Antibody variants against a Haladaptatus DUF7344 domain-containing protein

Histidine is the signature residue of this site: four of them run consecutively along a helical stretch of our target, a DUF7344 domain-containing protein from Haladaptatus. Facing them is an antibody Fv.

Here is the target: MVGEAMTNSETPTETGISTAAPSTRDLSNVFDALQRPERRTVLSFLHECDADTIELDELGAHVSSRLTGTDETLVRSMLHHHHLPKLADYGFIDYDRTTLVIRPCADVDELLPLFVE

And here is the starting design: VH: QVQLVESGGGVVRPGRSLRLSCAASGFTFSSDDMNWVRQAPGKGLEWVAYISSAGGRKYYRDSVKGRFTISRDDSKNTLYLQMNSLRTEDTAVYYCAREPEILPPGGATVIAMDVWGLGTTVTVSS VL: DIVMTQSPLSLSVTPGEPASISCRSSQSVTFSPGMYFLDWYLQKPGHSPQLLIYLNTYRFSGVPDRFSGSGSGTEYTLKISRVEAEDVGVYYCMQTYEHPYTFGQGTKLEIK

The two are predicted to dock like this:
Amino acid sequence: MVGEAMTNSETPTETGISTAAPSTRDLSNVFDALQRPERRTVLSFLHECDADTIELDELGAHVSSRLTGTDETLVRSMLHHHHLPKLADYGFIDYDRTTLVIRPCADVDELLPLFVE
Amino acid sequence: QVQLVESGGGVVRPGRSLRLSCAASGFTFSSDDMNWVRQAPGKGLEWVAYISSAGGRKYYRDSVKGRFTISRDDSKNTLYLQMNSLRTEDTAVYYCAREPEILPPGGATVIAMDVWGLGTTVTVSS
Amino acid sequence: DIVMTQSPLSLSVTPGEPASISCRSSQSVTFSPGMYFLDWYLQKPGHSPQLLIYLNTYRFSGVPDRFSGSGSGTEYTLKISRVEAEDVGVYYCMQTYEHPYTFGQGTKLEIK
């Protein structure tokens, strides 16, 4: 997006510098991201995983295994159509809807102090 | 109780503009995706526009692209549809519809429009 | 855009008898086995649409179990096992596989 008036601090803030809020996330977005157990489980898994990319099927199996009574088919559907796009909108991940591949963004660990339940 | 109330409809001549509003109450508006759906007199339902909960993803049917703009103001719990360059074929009842993050029962998210407003009527005539 | 085609467009049913409404999509709306991005809505006379079925087979809260959805790929069916007077209205299928979401033309159900 061209038009953010954040031009005065476009270089994303390094850890510990708070004079320019991250352009892709603010505290409201962090709160909203953590509101749902599905999204918390996604972010926790990405924090624990050392892979550069994760596929939707693998992520769906993990999320489904952590959320008791949850249909894996429904979980994969909702990750694809809702949760992953929402996390991508907030700047926590890149999600390729064609290849069904997820890439965590580099600063996820610095903005999410709790990655476990 | 969950409620959506549309307003802003009216009678206008072709080429004019209208702004529709949809006031949401009884749920966490900022968590849900929202849609506009319209229905011409005596005709079927026609999806018009979508906006994601974060506001970053917007989609439009081709016939309104470039003329209509969907937006949301989460601080006012309000969804908007700015309709420019109106045409007679835009005449319809316009509904706002919630695409919820959580669909009962069980709390899983699904893609469906579970709550609809009562609609607001837009008439474009010369 | 995915075109959704319903048949029949009008249906007159004796109370207590079954009804069946077909919806065909111009391309598959099945994401994977068990995930069918197809909803059904009912619009009763003078009312806003209401959700009946989502993901082809899941009944929305409060929807009677006489309503059921089935199908896969490009062909889907809504069945009403015993039609009641309150079921009068126009039924729409809608695909949620991709934007733009698209509705079928509607099927008007009437009581004989």

Every structure and binding outcome we discuss is a prediction, with no affinity measurement behind it. H: and L: mark the antibody's heavy and light chains, each numbered sequentially, while unprefixed residues, such as histidine H81, belong to the target. Each variant is made from the best design so far, the incumbent, and compared with it.

1. We begin in CDR-H3 with H:T109R, replacing a threonine that rests against M78, H82 and H83. The substitution is predicted to destabilize the complex, and we keep the starting design. No reliable pose emerges, so we can only suspect that a long, charged arginine fits poorly here.

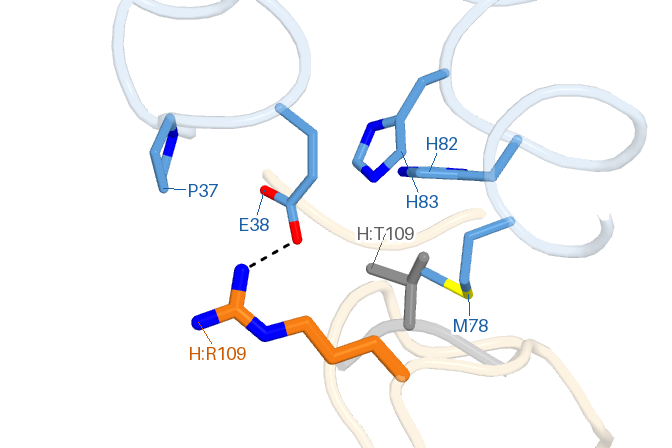
H:T109R is shown with the old side chain in gray, the new one in orange, and target residues P37, E38, M78, H82 and H83 in blue. Throughout, dashed lines are the polar contacts of just the one model drawn; a bond that most other predictions lack is treated as absent in the text.

2. H:D33G removes a CDR-H1 aspartate that has no consistent contact with the target. This variant comes out behind in the prediction and is set aside. Its pose is uncertain, and contacts offer no explanation, though glycine may loosen a loop that aspartate helps to shape.

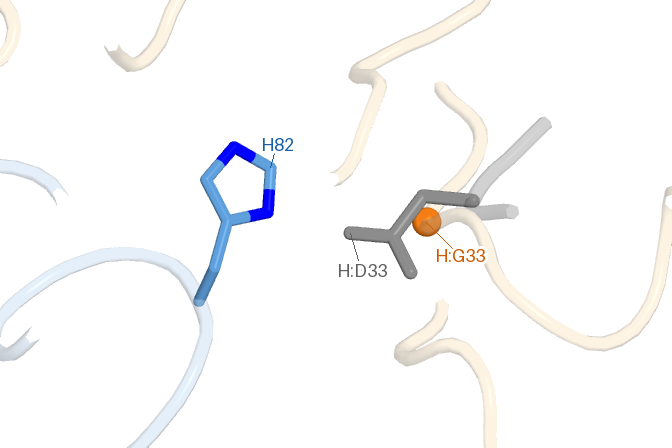
H:D33G appears with target residue H82.

3. In CDR-L2, L:L55F puts an aromatic ring in place of a leucine that only grazes L74 and S77. The predicted effect is neutral, so leucine stays. The pose shifts and phenylalanine meets M78, a contact that apparently brings no net advantage.

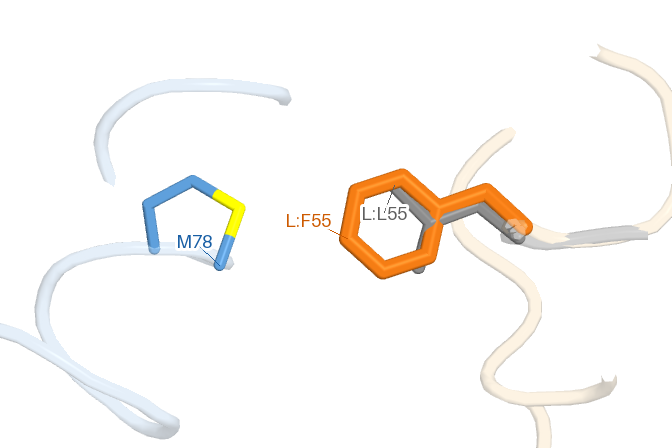
L:L55F is shown near M78, with the old binder laid onto the new pose.

4. Now take L:M35V in CDR-L1, where methionine lies against T73 and S77. The variant is expected to be a much stronger binder and becomes the incumbent. Valine keeps those neighbors and adds L74. Elsewhere, L:S32 gains a hydrogen bond to S77, L:L55 meets M78, and L:Y97 settles against H81. A compact, branched side chain probably lets the light chain sit more snugly along the helix than the longer methionine does.

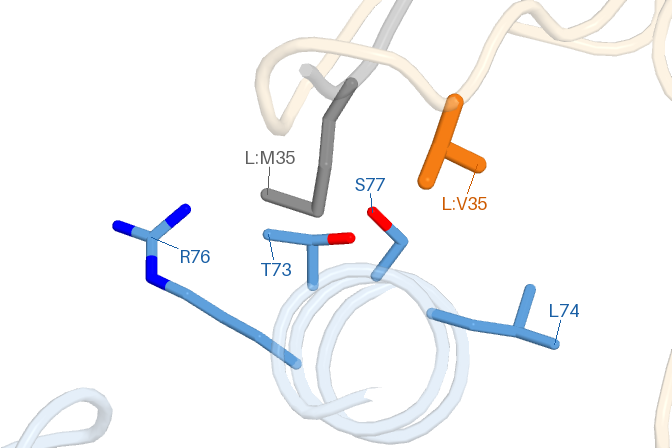
L:M35V is drawn among T73, L74, R76 and S77.

5. In the same loop, L:S32W replaces a serine that touches T73 and hydrogen-bonds to R76 and S77. The prediction is essentially level, and the incumbent stands. In a shifted pose, tryptophan covers L56, T73, R76 and S77 without serine's hydrogen bonds. H:S31 loses its backbone bond to K86, and L:F31 leaves R76. The added surface may roughly repay those losses.

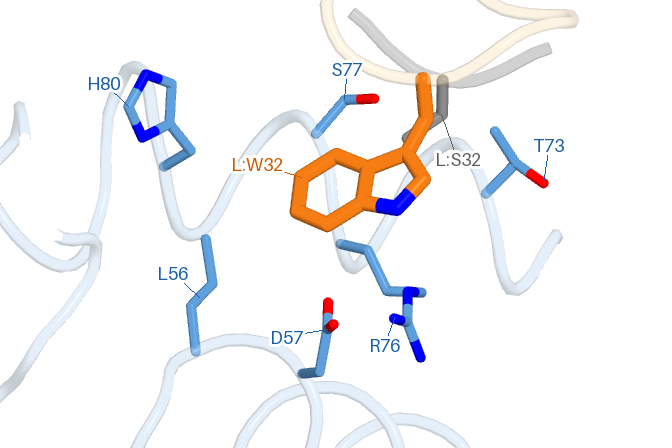
L:S32W appears with L56, D57, T73, R76, S77 and H80.

6. H:I111V trims one carbon from a CDR-H3 isoleucine that leans on H81. The predicted effect is strongly negative, so we retain isoleucine. Valine still reaches H81, but the pose moves, separating H:T109 from H83, L:F31 from H81 and L:S32 from T73. Isoleucine's full shape may help seat both chains against the target.

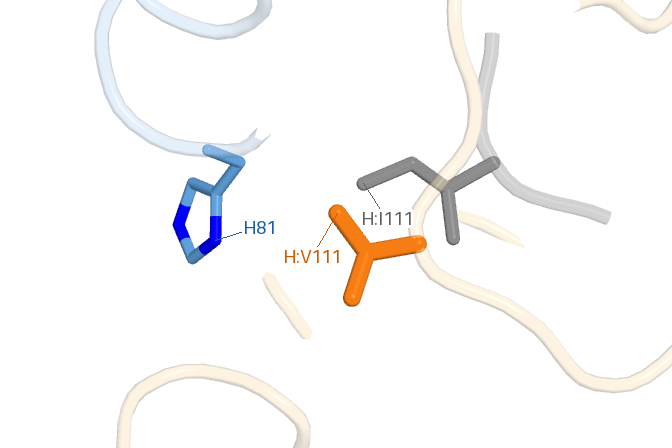
H:I111V is shown beside H81.

7. Back in CDR-H1, H:S31R changes a serine that hydrogen-bonds to D32 and makes a backbone hydrogen bond with K86. Predicted binding is about the same, and the substitution is not carried forward. Arginine forms a salt bridge with D32, touches Q35 and preserves the backbone bond. The cost of ordering and desolvating this long side chain may cancel the benefit of pairing charges.

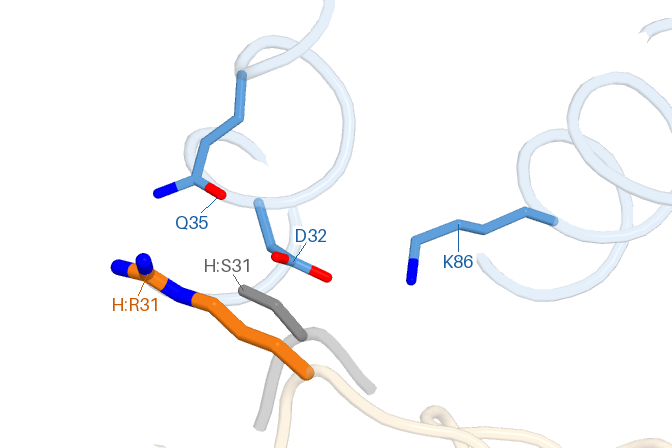
H:S31R is drawn with D32, Q35 and K86.

8. H:T109S takes the methyl group off a CDR-H3 threonine that now contacts M78, H82 and H83 and hydrogen-bonds to H83. The variant comes out far behind in the prediction and is dropped. Serine keeps the hydrogen bond and M78 but loses the packing against the histidines. L:F31 also parts from L56 and L100, and L:S32 from T73. The hydroxyl alone seems insufficient without the methyl filling the space beside it.

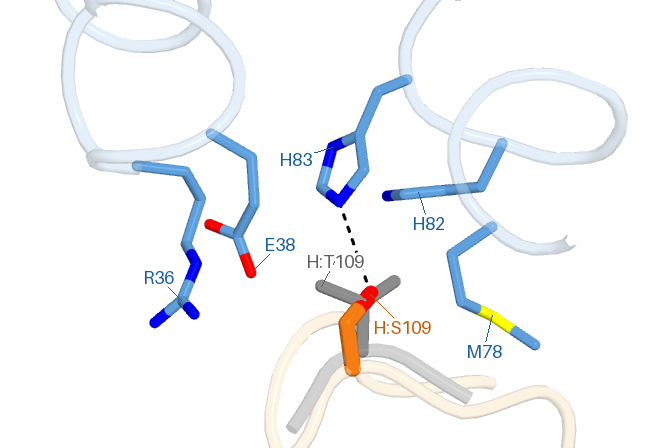
H:T109S appears among R36, E38, M78, H82 and H83.

9. With H:G56N, we add a side chain in CDR-H2, where glycine makes no lasting target contact. This is predicted to stabilize the complex, and it joins L:M35V in the incumbent. Asparagine lies against D89, while nearby H:S53 gains a hydrogen bond to Y90. The likely benefit is extra contact at a polar patch, perhaps with better placement of the loop.

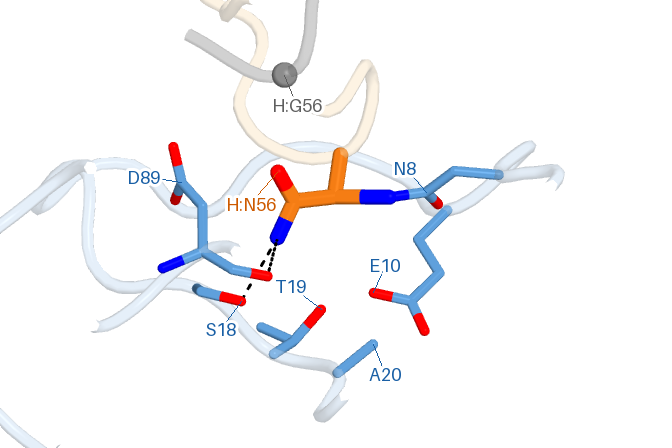
H:G56N is shown with D89 and with N8, E10, S18, T19 and A20.

10. L:F31S exchanges a ring for a small polar group in CDR-L1. The phenylalanine nestles among L56, R76, S77, H80, H81 and L100. We get a variant that is expected to be a weaker binder, so the ring stays. Serine hydrogen-bonds to S77, but the L:S32 bond to R76 and a salt bridge from H:E101 to K86 disappear. A hydrogen bond probably cannot replace broad burial against leucines and histidines.

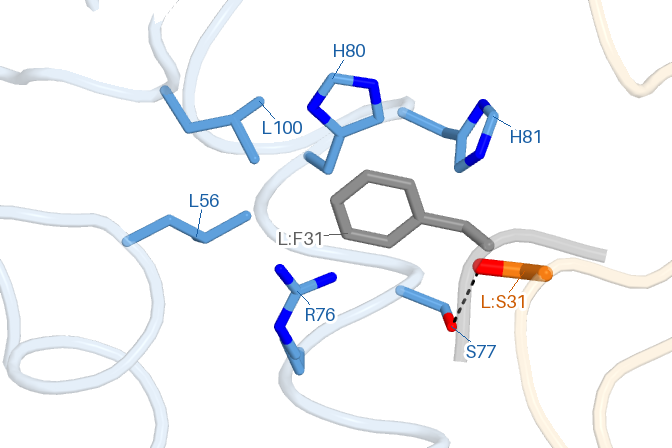
L:F31S is drawn among L56, R76, S77, H80, H81 and L100.

11. Consider H:P104D, at a CDR-H3 proline with no persistent target partner. The predicted effect is positive, and the incumbent takes on the aspartate. It only brushes L74, so direct contacts do not explain the gain. Releasing proline's backbone constraint or adding a negative charge could alter how the loop settles, but that is conjecture.

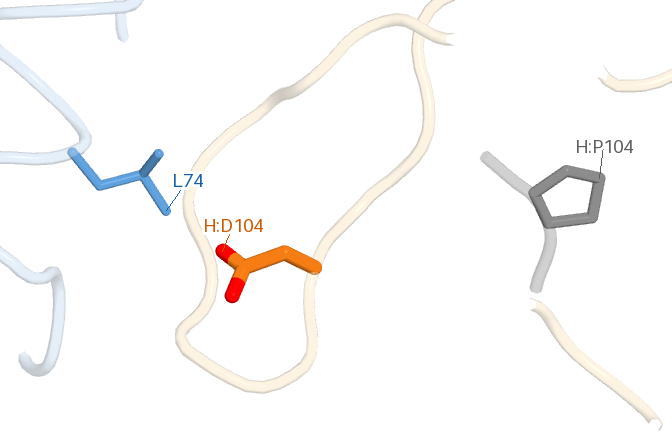
H:P104D appears near L74, with the old binder superimposed on the new pose.

12. H:T109Y brings a ring into CDR-H3. In the current incumbent, this threonine sits against R36 and H83 and hydrogen-bonds to E38, with backbone bonding as well. Tyrosine is predicted to destabilize the complex severely, and threonine remains. The ring contacts M78, H82 and H83 but lacks the bonds to E38. Despite gains elsewhere, including hydrogen bonds to Q35 and R36, H:E101 loses its packing on H82, L:F31 leaves L100 and L:V35 leaves S77. Taken with arginine and serine, this suggests a position closely fitted to threonine's size and chemistry.

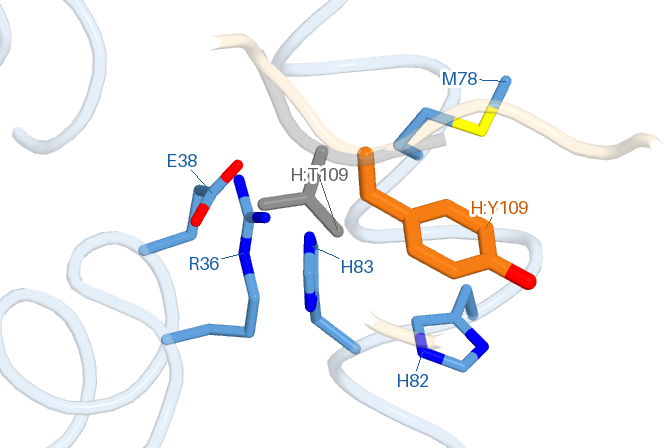
H:T109Y is shown with R36, E38, M78, H82 and H83.

13. H:I111N swaps in a polar amide for the CDR-H3 isoleucine, which now rests on H82. The result is expected to be a far weaker binder, and we leave it aside. Asparagine makes only glancing contact with H81. Since valine also falls short, the position seems to need both nonpolar character and sufficient reach.

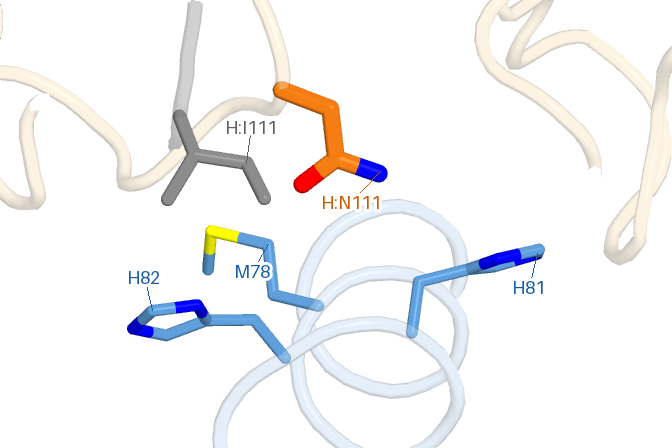
H:I111N is drawn beside M78, H81 and H82.

14. Over in CDR-L3, L:Y97K replaces a tyrosine that presses against H81 and shares a backbone hydrogen bond with it. In the prediction, this variant comes out well behind the incumbent, a large loss that keeps tyrosine in place. Lysine scarcely reaches H81, and the pose changes. H:T109 gains M78, but H:S53 loses Y90, L:F31 loses L100 and L:S32 loses T73. A flexible, charged chain is probably a poor stand-in for a ring against this histidine.

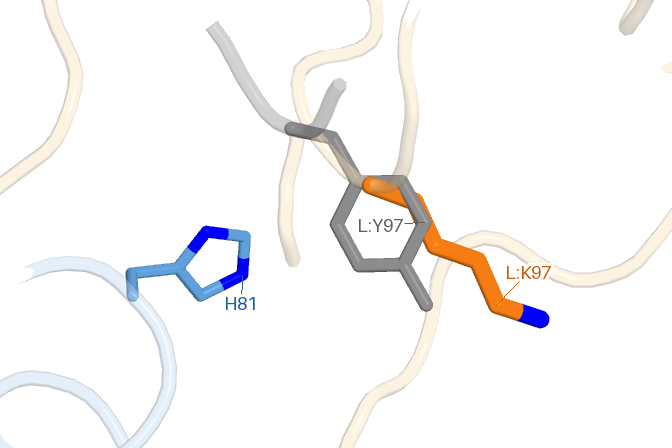
L:Y97K appears next to H81.

15. H:N56Y enlarges the CDR-H2 asparagine that lies against D89. The predicted effect is negligible, so we keep asparagine. Tyrosine also contacts D89, while H:S52 gains a hydrogen bond to it and H:R57 meets P85. Having a side chain that reaches D89 may matter more than its exact identity.

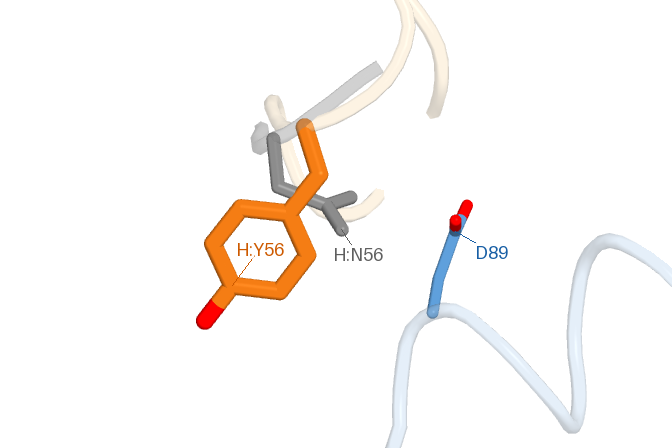
H:N56Y is shown beside D89.

16. In the same loop, H:S53G removes a serine that hydrogen-bonds to K86 and Y90. The variant comes out about even in the prediction, leaving the incumbent unchanged. Glycine has no stable target contact, so the contacts alone do not explain the tie. Perhaps water satisfies these polar groups about as well as serine does.

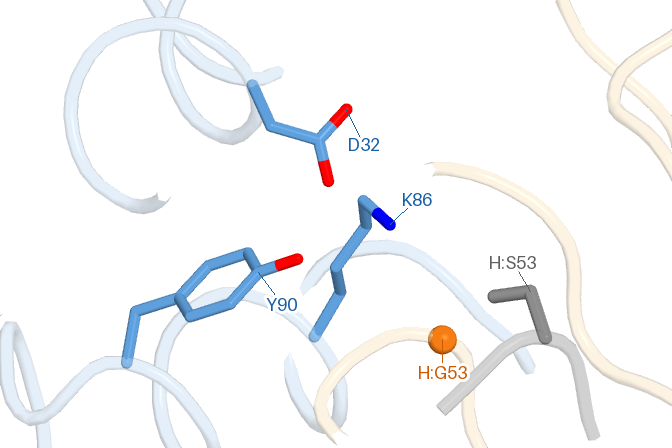
H:S53G is drawn with D32, K86 and Y90.

The best design overall therefore carries L:M35V, H:G56N and H:P104D. It is expected to be a much stronger binder than the starting design, and its interface is modelled with confidence.

Here is its sequence: VH: QVQLVESGGGVVRPGRSLRLSCAASGFTFSSDDMNWVRQAPGKGLEWVAYISSAGNRKYYRDSVKGRFTISRDDSKNTLYLQMNSLRTEDTAVYYCAREPEILDPGGATVIAMDVWGLGTTVTVSS VL: DIVMTQSPLSLSVTPGEPASISCRSSQSVTFSPGVYFLDWYLQKPGHSPQLLIYLNTYRFSGVPDRFSGSGSGTEYTLKISRVEAEDVGVYYCMQTYEHPYTFGQGTKLEIK

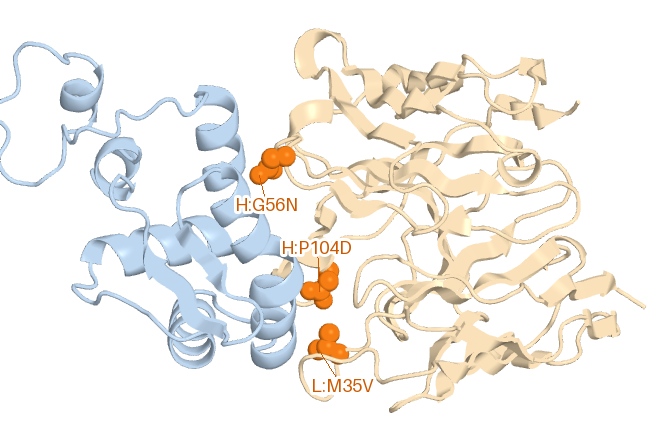
The whole final complex shows the target in pale blue and the binder in pale orange, with side chains that differ from the start as orange spheres.

So what does this target want? Around the histidine run, the predictions favor closely fitted side chains: threonine at H:109, isoleucine at H:111, and aromatic rings at L:31 and L:97. Against T73, L74 and S77, they favor a compact, nonpolar valine at L:35. They also prefer a side chain that reaches D89 from H:56, where asparagine and tyrosine do about equally well, and aspartate over proline at H:104, for reasons that remain unclear. The modelled salt bridges from H:R57 to D89 and H:E101 to R39 complement the target's charges, though no variant tests them directly.

The predictions show little to gain from larger residues at H:31, L:32 or L:55, and they tolerate glycine at H:53. They argue against glycine at H:33, against shrinking or enlarging H:T109, against shortening H:I111, and against trading the nonpolar and aromatic side chains that face the histidines for small polar or charged ones.